# Nanobody edits against an archaeal exosome protein

A glutamate sits among aromatic and aliphatic side chains on the strands of this site, a charge in largely hydrophobic company. The target is an exosome protein from Euryarchaeota, possibly a single domain of it, and the binder is a 114-residue nanobody.

Target sequence: MNPFGIAWIQIETFSHATEDIEKVKSLLSKFFSFEVTYNINKTYGHFGNEINIVTVELSRNKEIKDFISNFISIIDKAHVLETLERRLDEDGILFVRMNKERVYNDDFTIDDNGDILISMKFVTYPKSREKVIENGKLLFSN

Starting nanobody: QVQLVETGGGLVQPGGSLRLSCTASGFSLHYFTTTWYRQAPGKQRELVAVILFGGSIKNYTDSVRGRFTISRDNTKNMVYLQMNSLKPEDTAVYYCNVNFAKSWGQGTQVTVSS

The predicted pose of the binder on its target:
């Protein structure tokens, strides 16, 4: 059971044809203390212009718990708290972006123009935006 | 749940143009990578065009590059596929999707025939 009320987590980035896909996977692995499945969606192009969309999706409660424990330890929680309502959409999906080059250097600073997208779906029963915001505040307060 | 709806298909002559629309309910397309796929009868579904989250990076499969343009209108929560210089081999059902959607919409039929 995850105590956070999160149904799924997705991390997405992309790889240009000149980037080593294994280096991109290694970058994403910094968010996980466990093995994950990398979904790669290739976009075709002229030689050298291919873009690979690299995604990790977590839907099992143990994986979500382990991810969140690590994520809380590396992210600027005060920044997320300050901006929380702007980062939650009407369906309870929280968005955080980071810069791929910075993450290569173990810098997990939030960058709202960054090329890594981290998304997580908060759920409540019954559906309540107020409770989703409250759950988000609890998550990032510790 | 996430719902994506494709519209704008039809019957068109070779060399003609169509504009497909992808709209979403229940989430904003603004923050998600959106991909157009197509599936011709008896063929596997293939990627046609993609617009990455953030909206500035786009890519296309080689057979449509220079003829098709993907774009996004965040104020209308829509993604478009402008298809110019259509060829018979573009005949297919076209689908839009985002990574976290677990099902396909009905798609929109494009038929290029004289």
């Amino acid at each position: 059971m995850n105590p956070f009320g999160i149904a799924w987590i997705q991390i997405e980035t992309f790889s240009h044809a000149t980037e080593d896909i294994e280096k991109v996977k290694s970058l994403l692995s910094k968010f996980f203390s466990f093995e994950v499945t990398y979904n790669i969606n290739k976009t075709y192009g002229h030689f050298g212009n291919e873009i690979n969309i690299v995604t990790v999706e977590l839907s099992r409660n143990k994986e979500i718990k382990d991810f969140i424990s690590n994520f809380i330890s590396i992210i600027d929680k005060a920044h997320v708290l300050e901006t929380l309502e702007r980062r939650l959409d009407e369906d309870g999906i929280l968005f955080v972006r980071m810069n791929k080059e910075r993450v290569y250097n173990d810098d997990f600073t939030i960058d709202d123009n960054g090329d890594i997208l981290i998304s997580m779906k908060f759920v409540t029963y019954p559906k309540s935006r107020e409770k989703v915001i409250e759950n988000g505040k609890l998550l990032f307060s510790n | 749940q996430v719902q994506l709806v494709e519209t704008g298909g039809g019957l068109v002559q070779p060399g003609g143009s169509l504009r497909l629309s992808c709209t979403a309910s229940g989430f904003s397309l603004h923050y998600f990578t959106t991909t157009w796929y197509r599936q011709a009868p008896g063929k596997q579904r293939e990627l046609v065009a993609v617009i990455l989250f953030g909206g500035s990076i786009k890519n296309y499969t080689d057979s449509v590059r220079g003829r098709f343009t993907i774009s996004r209108d965040n104020t209308k929560n829509m993604v478009y596929l402008q298809m110019n210089s259509l060829k018979p081999e573009d005949t297919a059902v076209y689908y839009c999707n985002v990574n976290f959607a677990k099902s396909w919409g009905q798609g929109t039929q494009v038929t290029v025939s004289s």

All structures and binding outcomes here come from computational prediction, and none is an assay result. Numbering runs sequentially along each chain and follows no antibody scheme. Each variant is built on and compared with the incumbent, the best design so far.

At the start, the binder's CDR1 lies against target Ile93 and Phe95 and reaches the glutamate, Glu12. CDR2 covers target Phe14 and the region around Asp115, and joins the framework along Thr43 to His46. CDR3 faces target Trp8, Glu12, Thr55 and Glu57.

## 1. CDR3 position 99

The edit p.Asn99Ser is predicted to be neutral. Binder Asn99 hydrogen-bonds to target Glu12 and Thr55, while serine keeps Glu12 and trades Thr55 for Gln10. Elsewhere, binder Asn59 stops packing on target Thr43 and binder Asp62 loses its bond to the target His46 backbone. Either small polar residue seems adequate, and the starting design remains the incumbent.

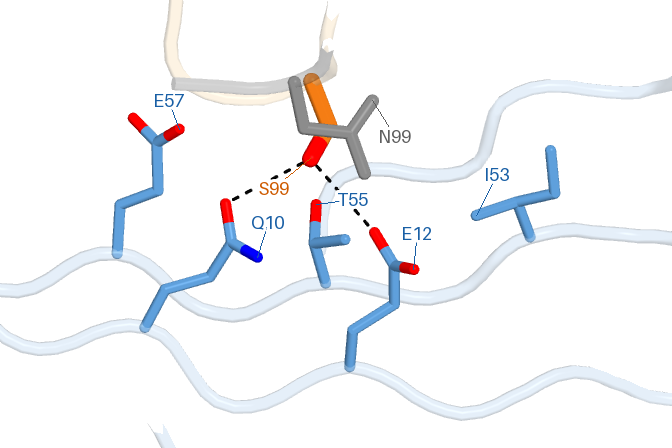
The edit p.Asn99Ser near target Gln10, Glu12 and Thr55, with the old side chain gray, the new one orange and target residues blue. These views use one predicted model apiece and draw its polar contacts as dashes; the text follows the consensus of the predictions, so the two can differ.

## 2. CDR2 position 53

The edit p.Phe53Asp is predicted to be strongly deleterious and is dropped. The binder's ring rests against target Glu12, Arg97, Asp115, Ile116 and Leu117. With aspartate, the complex cannot be placed reliably. Removing the ring and putting a carboxylate near two target acids are both plausible costs.

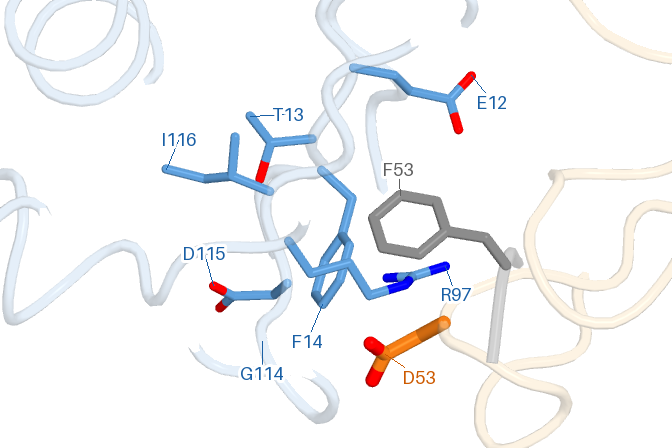
The edit p.Phe53Asp with target Glu12, Arg97, Asp115 and Ile116.

## 3. Positions 26, 32 and 99

Together, p.Gly26Tyr/p.Phe32Ile/p.Asn99His are predicted to be deleterious, so none is kept. In the incumbent, Gly26 grazes target Asp91, Phe32 lies on target Ile93 and Phe95, and Asn99 bonds to target Glu12 and Thr55. The variant's binding mode is uncertain, and the loss cannot be assigned to any one edit.

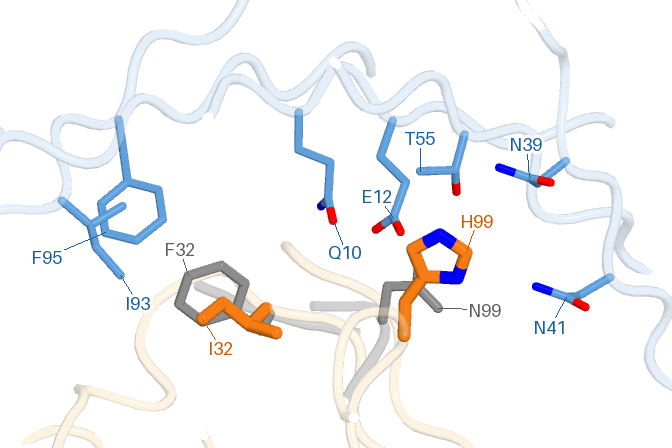
The edits p.Asn99His and p.Phe32Ile with target Glu12, Thr55, Ile93 and Phe95.

## 4. CDR2 position 50

Though conservative, p.Val50Ile is predicted to be deleterious. Binder Val50 touches target Thr43, and isoleucine leaves no trustworthy model of the complex. There may be little room for the extra carbon. Valine stays.

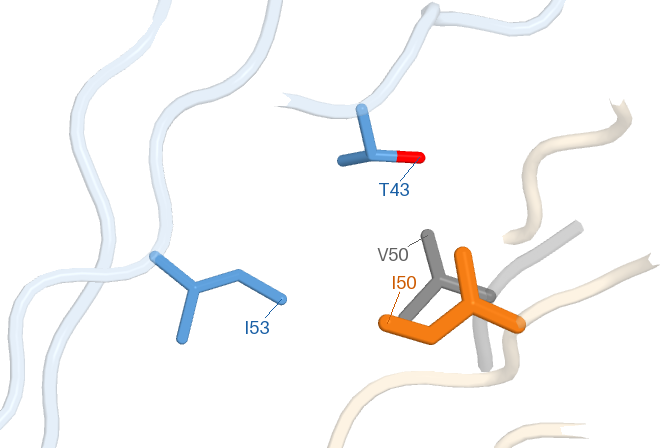
The edit p.Val50Ile beside target Thr43 and Ile53.

## 5. CDR2 position 59

The variant p.Asn59Arg is predicted to be strongly deleterious and is set aside. Binder Asn59 packs against target Thr43 and hydrogen-bonds to it and to the target Asn49 backbone. Arginine yields no dependable pose, perhaps because it is too long for such close-range bonding.

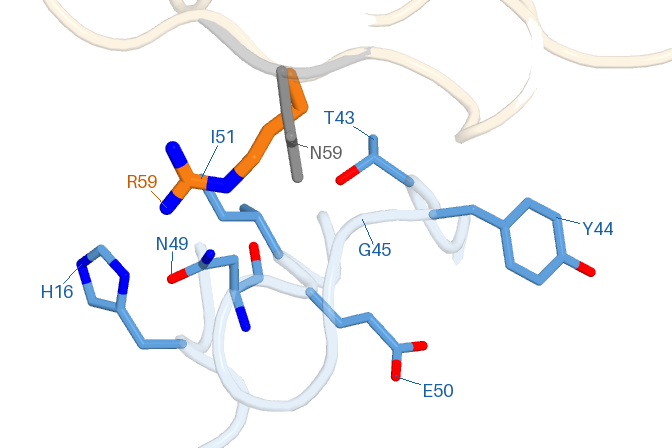
The edit p.Asn59Arg near target Thr43 and Asn49, with the variant laid onto the earlier design's pose.

## 6. CDR2 position 59

The edit p.Asn59Ile is predicted to be deleterious, and the incumbent stands. An isoleucine side chain cannot make asparagine's hydrogen bonds to target Thr43 and Asn49. That may explain the loss, although the variant's placement is too uncertain to show it.

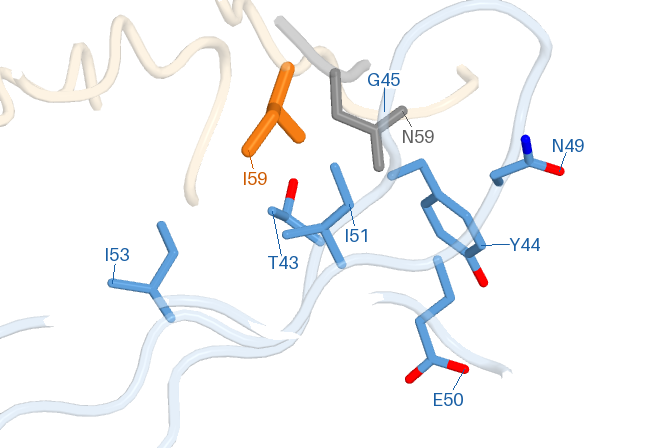
The edit p.Asn59Ile with target Thr43, Asn49 and Ile51.

## 7. Positions 31, 54 and 99

The combination p.Tyr31Arg/p.Gly54Leu/p.Asn99Ser is predicted to be beneficial and becomes the incumbent. Binder Arg31 lies on target Phe95 as tyrosine did, and Ser99 again bonds to target Gln10 and Glu12 in place of Glu12 and Thr55. Where Gly54 only brushes target Arg97, leucine packs against target Phe14 and Asp115. This added hydrophobic surface is a plausible source of the gain, since Ser99 alone is neutral, but no variant isolates it.

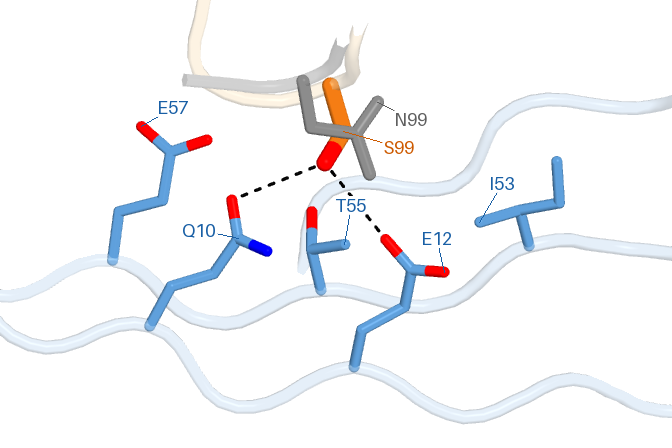
The edit p.Asn99Ser with target Gln10, Glu12, Thr55 and Glu57.

## 8. Positions 27, 50 and 57

The set p.Phe27Leu/p.Val50Ser/p.Ile57Val is predicted to be strongly deleterious and is discarded. Binder Phe27 skims target Asp89, Asp91 and Ile93, Val50 meets target Thr43, and Ile57 covers target Phe14. Each edit removes nonpolar bulk, and no credible pose results. Thinner packing is a reasonable inference, but the edits' shares are unknown.

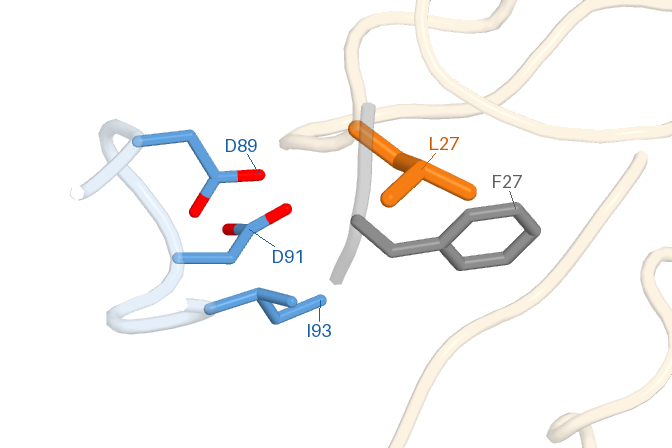
The edit p.Phe27Leu near target Asp89, Asp91 and Ile93.

## 9. CDR3 position 100

The edit p.Phe100Ala is predicted to be beneficial and is carried forward. Both binder residues touch target Trp8, so the contacts do not explain the gain. A methyl group may simply fit beside the indole more easily than a second ring does.

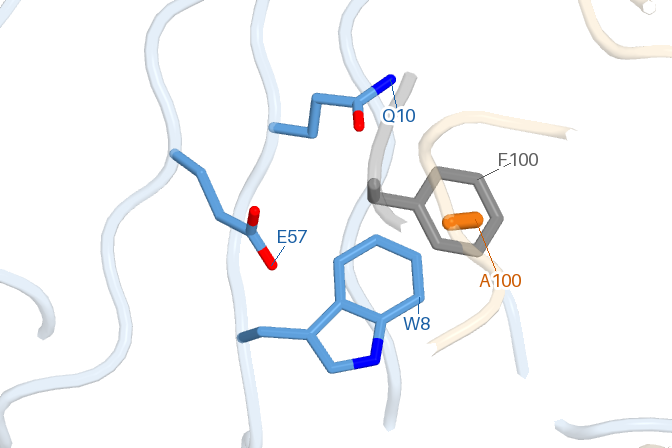
The edit p.Phe100Ala with target Trp8, Gln10 and Glu57.

## 10. CDR2 position 59

The edit p.Asn59Thr is predicted to be strongly beneficial, giving a new incumbent. Threonine keeps the hydrogen bond to target Thr43 and now packs on Ile51, giving up asparagine's Thr43 packing and its bonds to the target backbone at Tyr44 and Asn49.

The neighbours adjust too. Binder Tyr60 gains a backbone-to-backbone hydrogen bond with target Tyr44 as binder Arg65 loses its bond to that backbone. Binder Leu47 reaches target Asn41, binder Val50 shifts from target Thr43 to Ile53, and binder Phe27 leaves target Ile93. A short side chain offering both a hydroxyl and a methyl probably lets the backbones settle together.

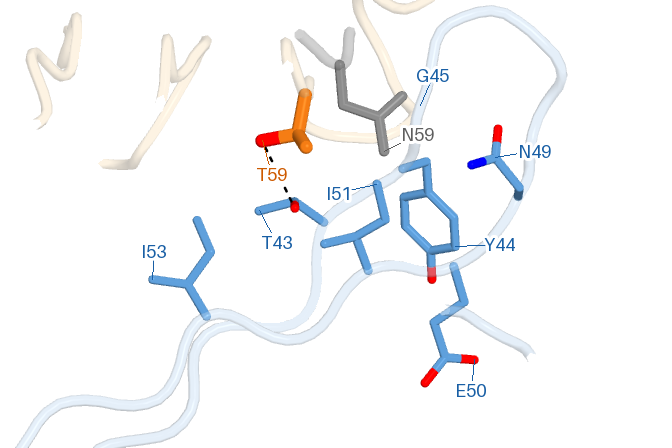
The edit p.Asn59Thr with target Thr43, Tyr44, Asn49 and Ile51.

## 11. CDR2 position 53

The variant p.Phe53Arg is predicted to be strongly deleterious and goes no further. Arginine could in principle pair with target Glu12 or Asp115, but it also approaches target Arg97, and no reliable complex emerges. With both charges faring poorly, the ring's packing appears to matter more than charge pairing.

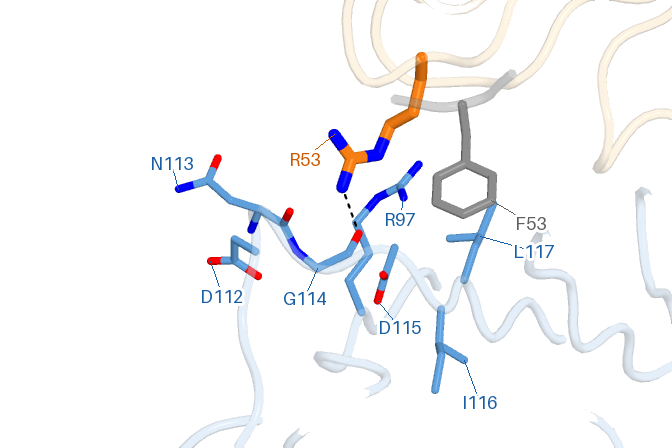
The edit p.Phe53Arg with target Arg97, Asp115, Ile116 and Leu117.

## 12. CDR2 position 59

The edit p.Thr59Asp is predicted to be strongly deleterious, so threonine stays. Aspartate still bonds to target Thr43 and touches Ile51, and it adds packing on Thr43. Binder Phe27 and Ser28 even gain contacts with target Ile93 and Asp89, respectively. However, the binder's Tyr60 backbone bond disappears, as does the packing of Leu47 on target Asn41 and Val50 on target Ile53. Those losses, and a charge beside Ile51, may outweigh the gains.

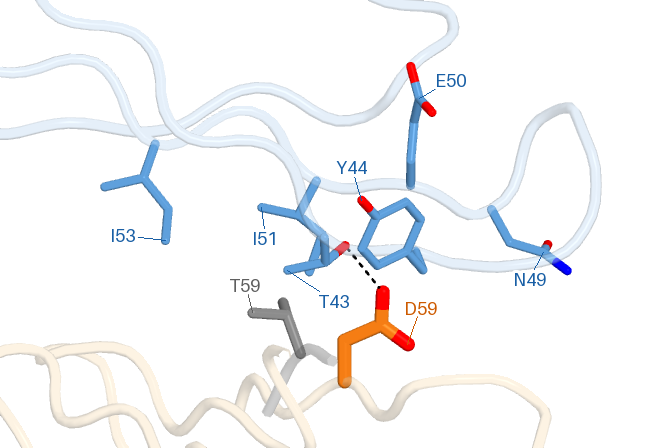
The edit p.Thr59Asp with target Thr43, Tyr44, Ile51 and Ile53.

## 13. CDR2 position 53

Although it keeps the position hydrophobic, p.Phe53Leu is predicted to be strongly deleterious. Leucine touches target Phe14 and Asp115 but abandons Glu12, Arg97, Ile116 and Leu117. Its binder neighbour Leu54 also loses its hold on target Phe14 and Asp115. The ring's shape seems necessary to seat the loop, and phenylalanine is retained.

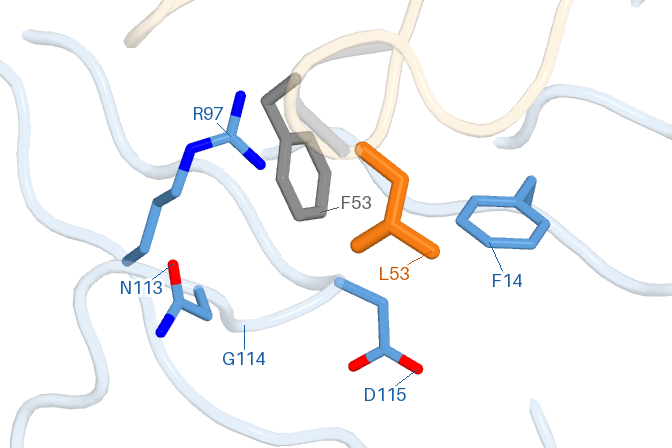
The edit p.Phe53Leu near target Phe14, Arg97 and Asp115, with the old binder laid onto the new pose.

## 14. CDR1 position 33

The edit p.Thr33Val is predicted to be strongly deleterious and is not adopted. Valine has nearly threonine's shape, but it only packs against target Glu12 where threonine hydrogen-bonds, and binder Phe53 loses contact with that glutamate. New backbone-mediated bonds, from binder Arg31 to target Arg86 and binder Ser99 to target Gln10, do not compensate. The likely cost is covering a carboxylate while removing its hydroxyl partner.

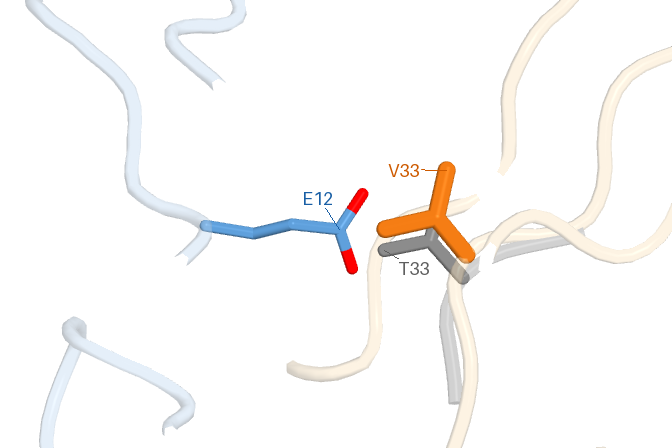
The edit p.Thr33Val beside target Glu12.

## 15. CDR1 position 31

Reversing a charge with p.Arg31Glu is predicted to be neutral. Both side chains lie on target Phe95, while elsewhere binder Leu47 loses contact with target Asn41. The position apparently contributes packing with little regard for charge. The incumbent keeps Arg31.

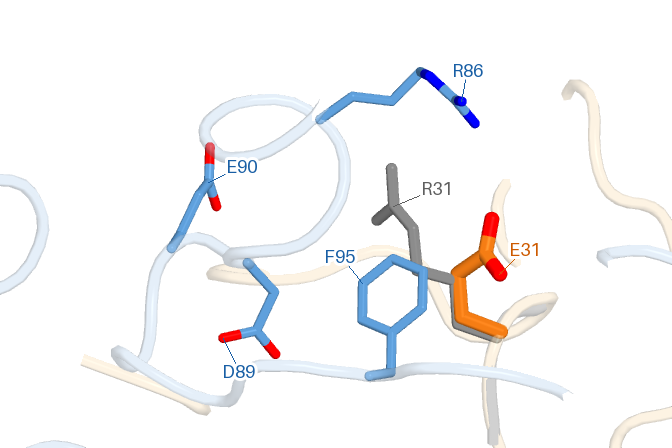
The edit p.Arg31Glu with target Arg86, Asp89, Glu90 and Phe95.

## 16. CDR2 position 53

The variant p.Phe53His is predicted to be strongly deleterious, leaving the incumbent in place. Of phenylalanine's target partners, histidine retains only Asp115. Binder Arg31 gains backbone-mediated bonds to target Arg86 and Arg97, and binder Ser99 to target Gln10, while binder Arg65 leaves target His46. A smaller, more polar ring seems unable to fill the space.

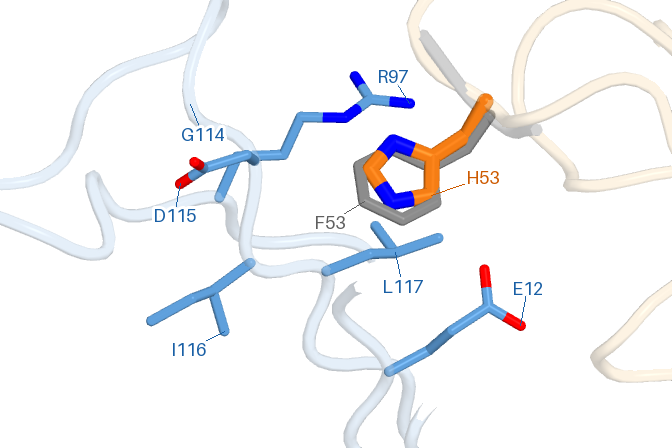
The edit p.Phe53His with target Glu12, Arg97, Asp115, Ile116 and Leu117.

## 17. CDR3 position 100

The reversion p.Ala100Phe is predicted to be deleterious, so alanine remains. In this incumbent, Ala100 only grazes target Trp8 and Ile93, whereas phenylalanine packs against both. Binder Thr59 also gains contact with target Tyr44, and binder Ser99 bonds to target Gln10. Binder Lys102 loses its packing on Trp8, however, which suggests that the ring crowds CDR3.

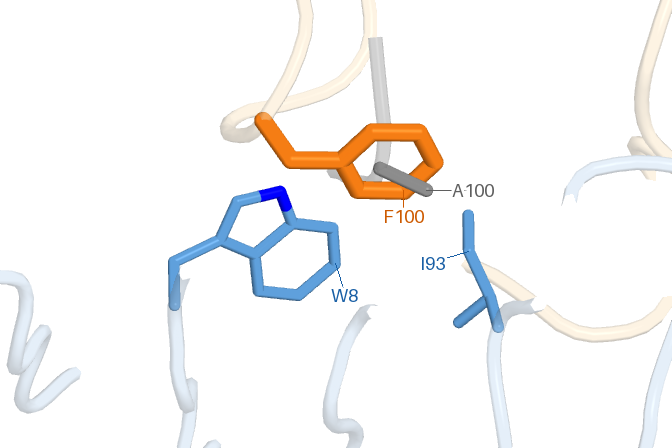
The edit p.Ala100Phe with target Trp8 and Ile93.

## 18. CDR2 position 59

The edit p.Thr59Gln is predicted to be strongly deleterious and is left out. Glutamine keeps threonine's links to target Thr43 and Ile51, adds bonds to the Thr43 and Asn49 backbones, and packs on Thr43 and Tyr44. Binder Ser99 also bonds to target Gln10. These richer contacts do not account for the result, though ordering a longer, flexible side chain may carry a cost.

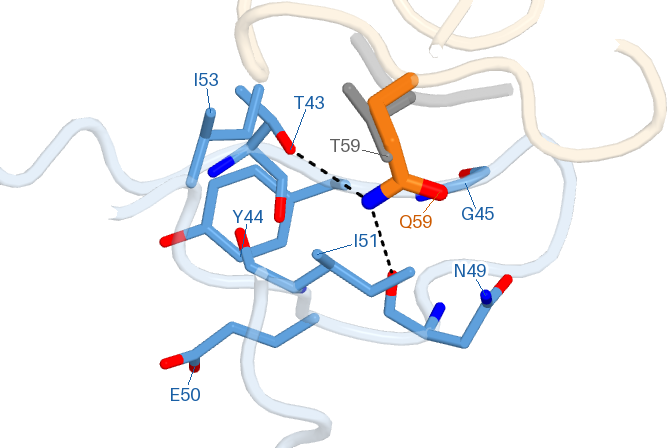
The edit p.Thr59Gln with target Thr43, Tyr44, Asn49 and Ile51.

## What the predictions favor

The best design is variant 10, carrying p.Tyr31Arg/p.Gly54Leu/p.Asn59Thr/p.Asn99Ser/p.Phe100Ala. Its predicted binding is far better than the starting design's, and its interface is modelled with confidence.

Final nanobody: QVQLVETGGGLVQPGGSLRLSCTASGFSLHRFTTTWYRQAPGKQRELVAVILFLGSIKTYTDSVRGRFTISRDNTKNMVYLQMNSLKPEDTAVYYCNVSAAKSWGQGTQVTVSS

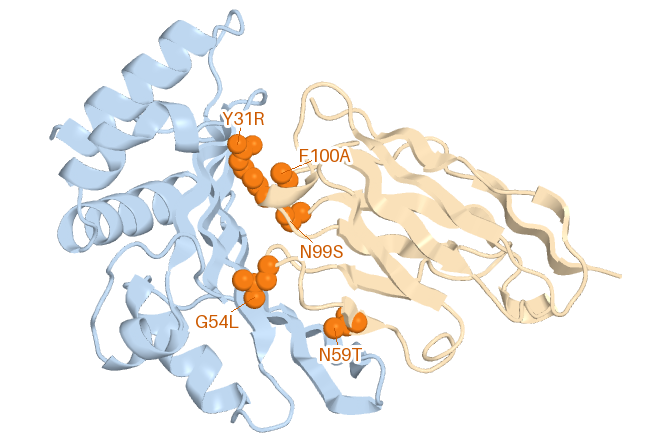
The whole final complex, with the target pale blue, the binder pale orange and side chains that differ from the start as orange spheres.

The predictions favor phenylalanine at binder position 53, against target Glu12, Arg97 and Asp115 to Leu117, over charged, aliphatic or smaller aromatic replacements. They favor a hydroxyl at binder position 33 for target Glu12. At position 59 they favor threonine, bonding to target Thr43 and touching Ile51, with the binder's Tyr60 backbone meeting target Tyr44. Longer, charged or purely nonpolar residues there all fare worse.

Binder Leu52, Leu54 and Ile57 cover target Phe14, and binder Phe32 covers target Ile93 and Phe95, although none is tested alone. Position 31 tolerates either charge, and position 99 accepts asparagine or serine. The models disfavor extra bulk at binder position 50 and a ring at position 100 beside target Trp8. Above all, they argue against giving up Phe53, Thr33 or Thr59, even for a residue that brings new contacts.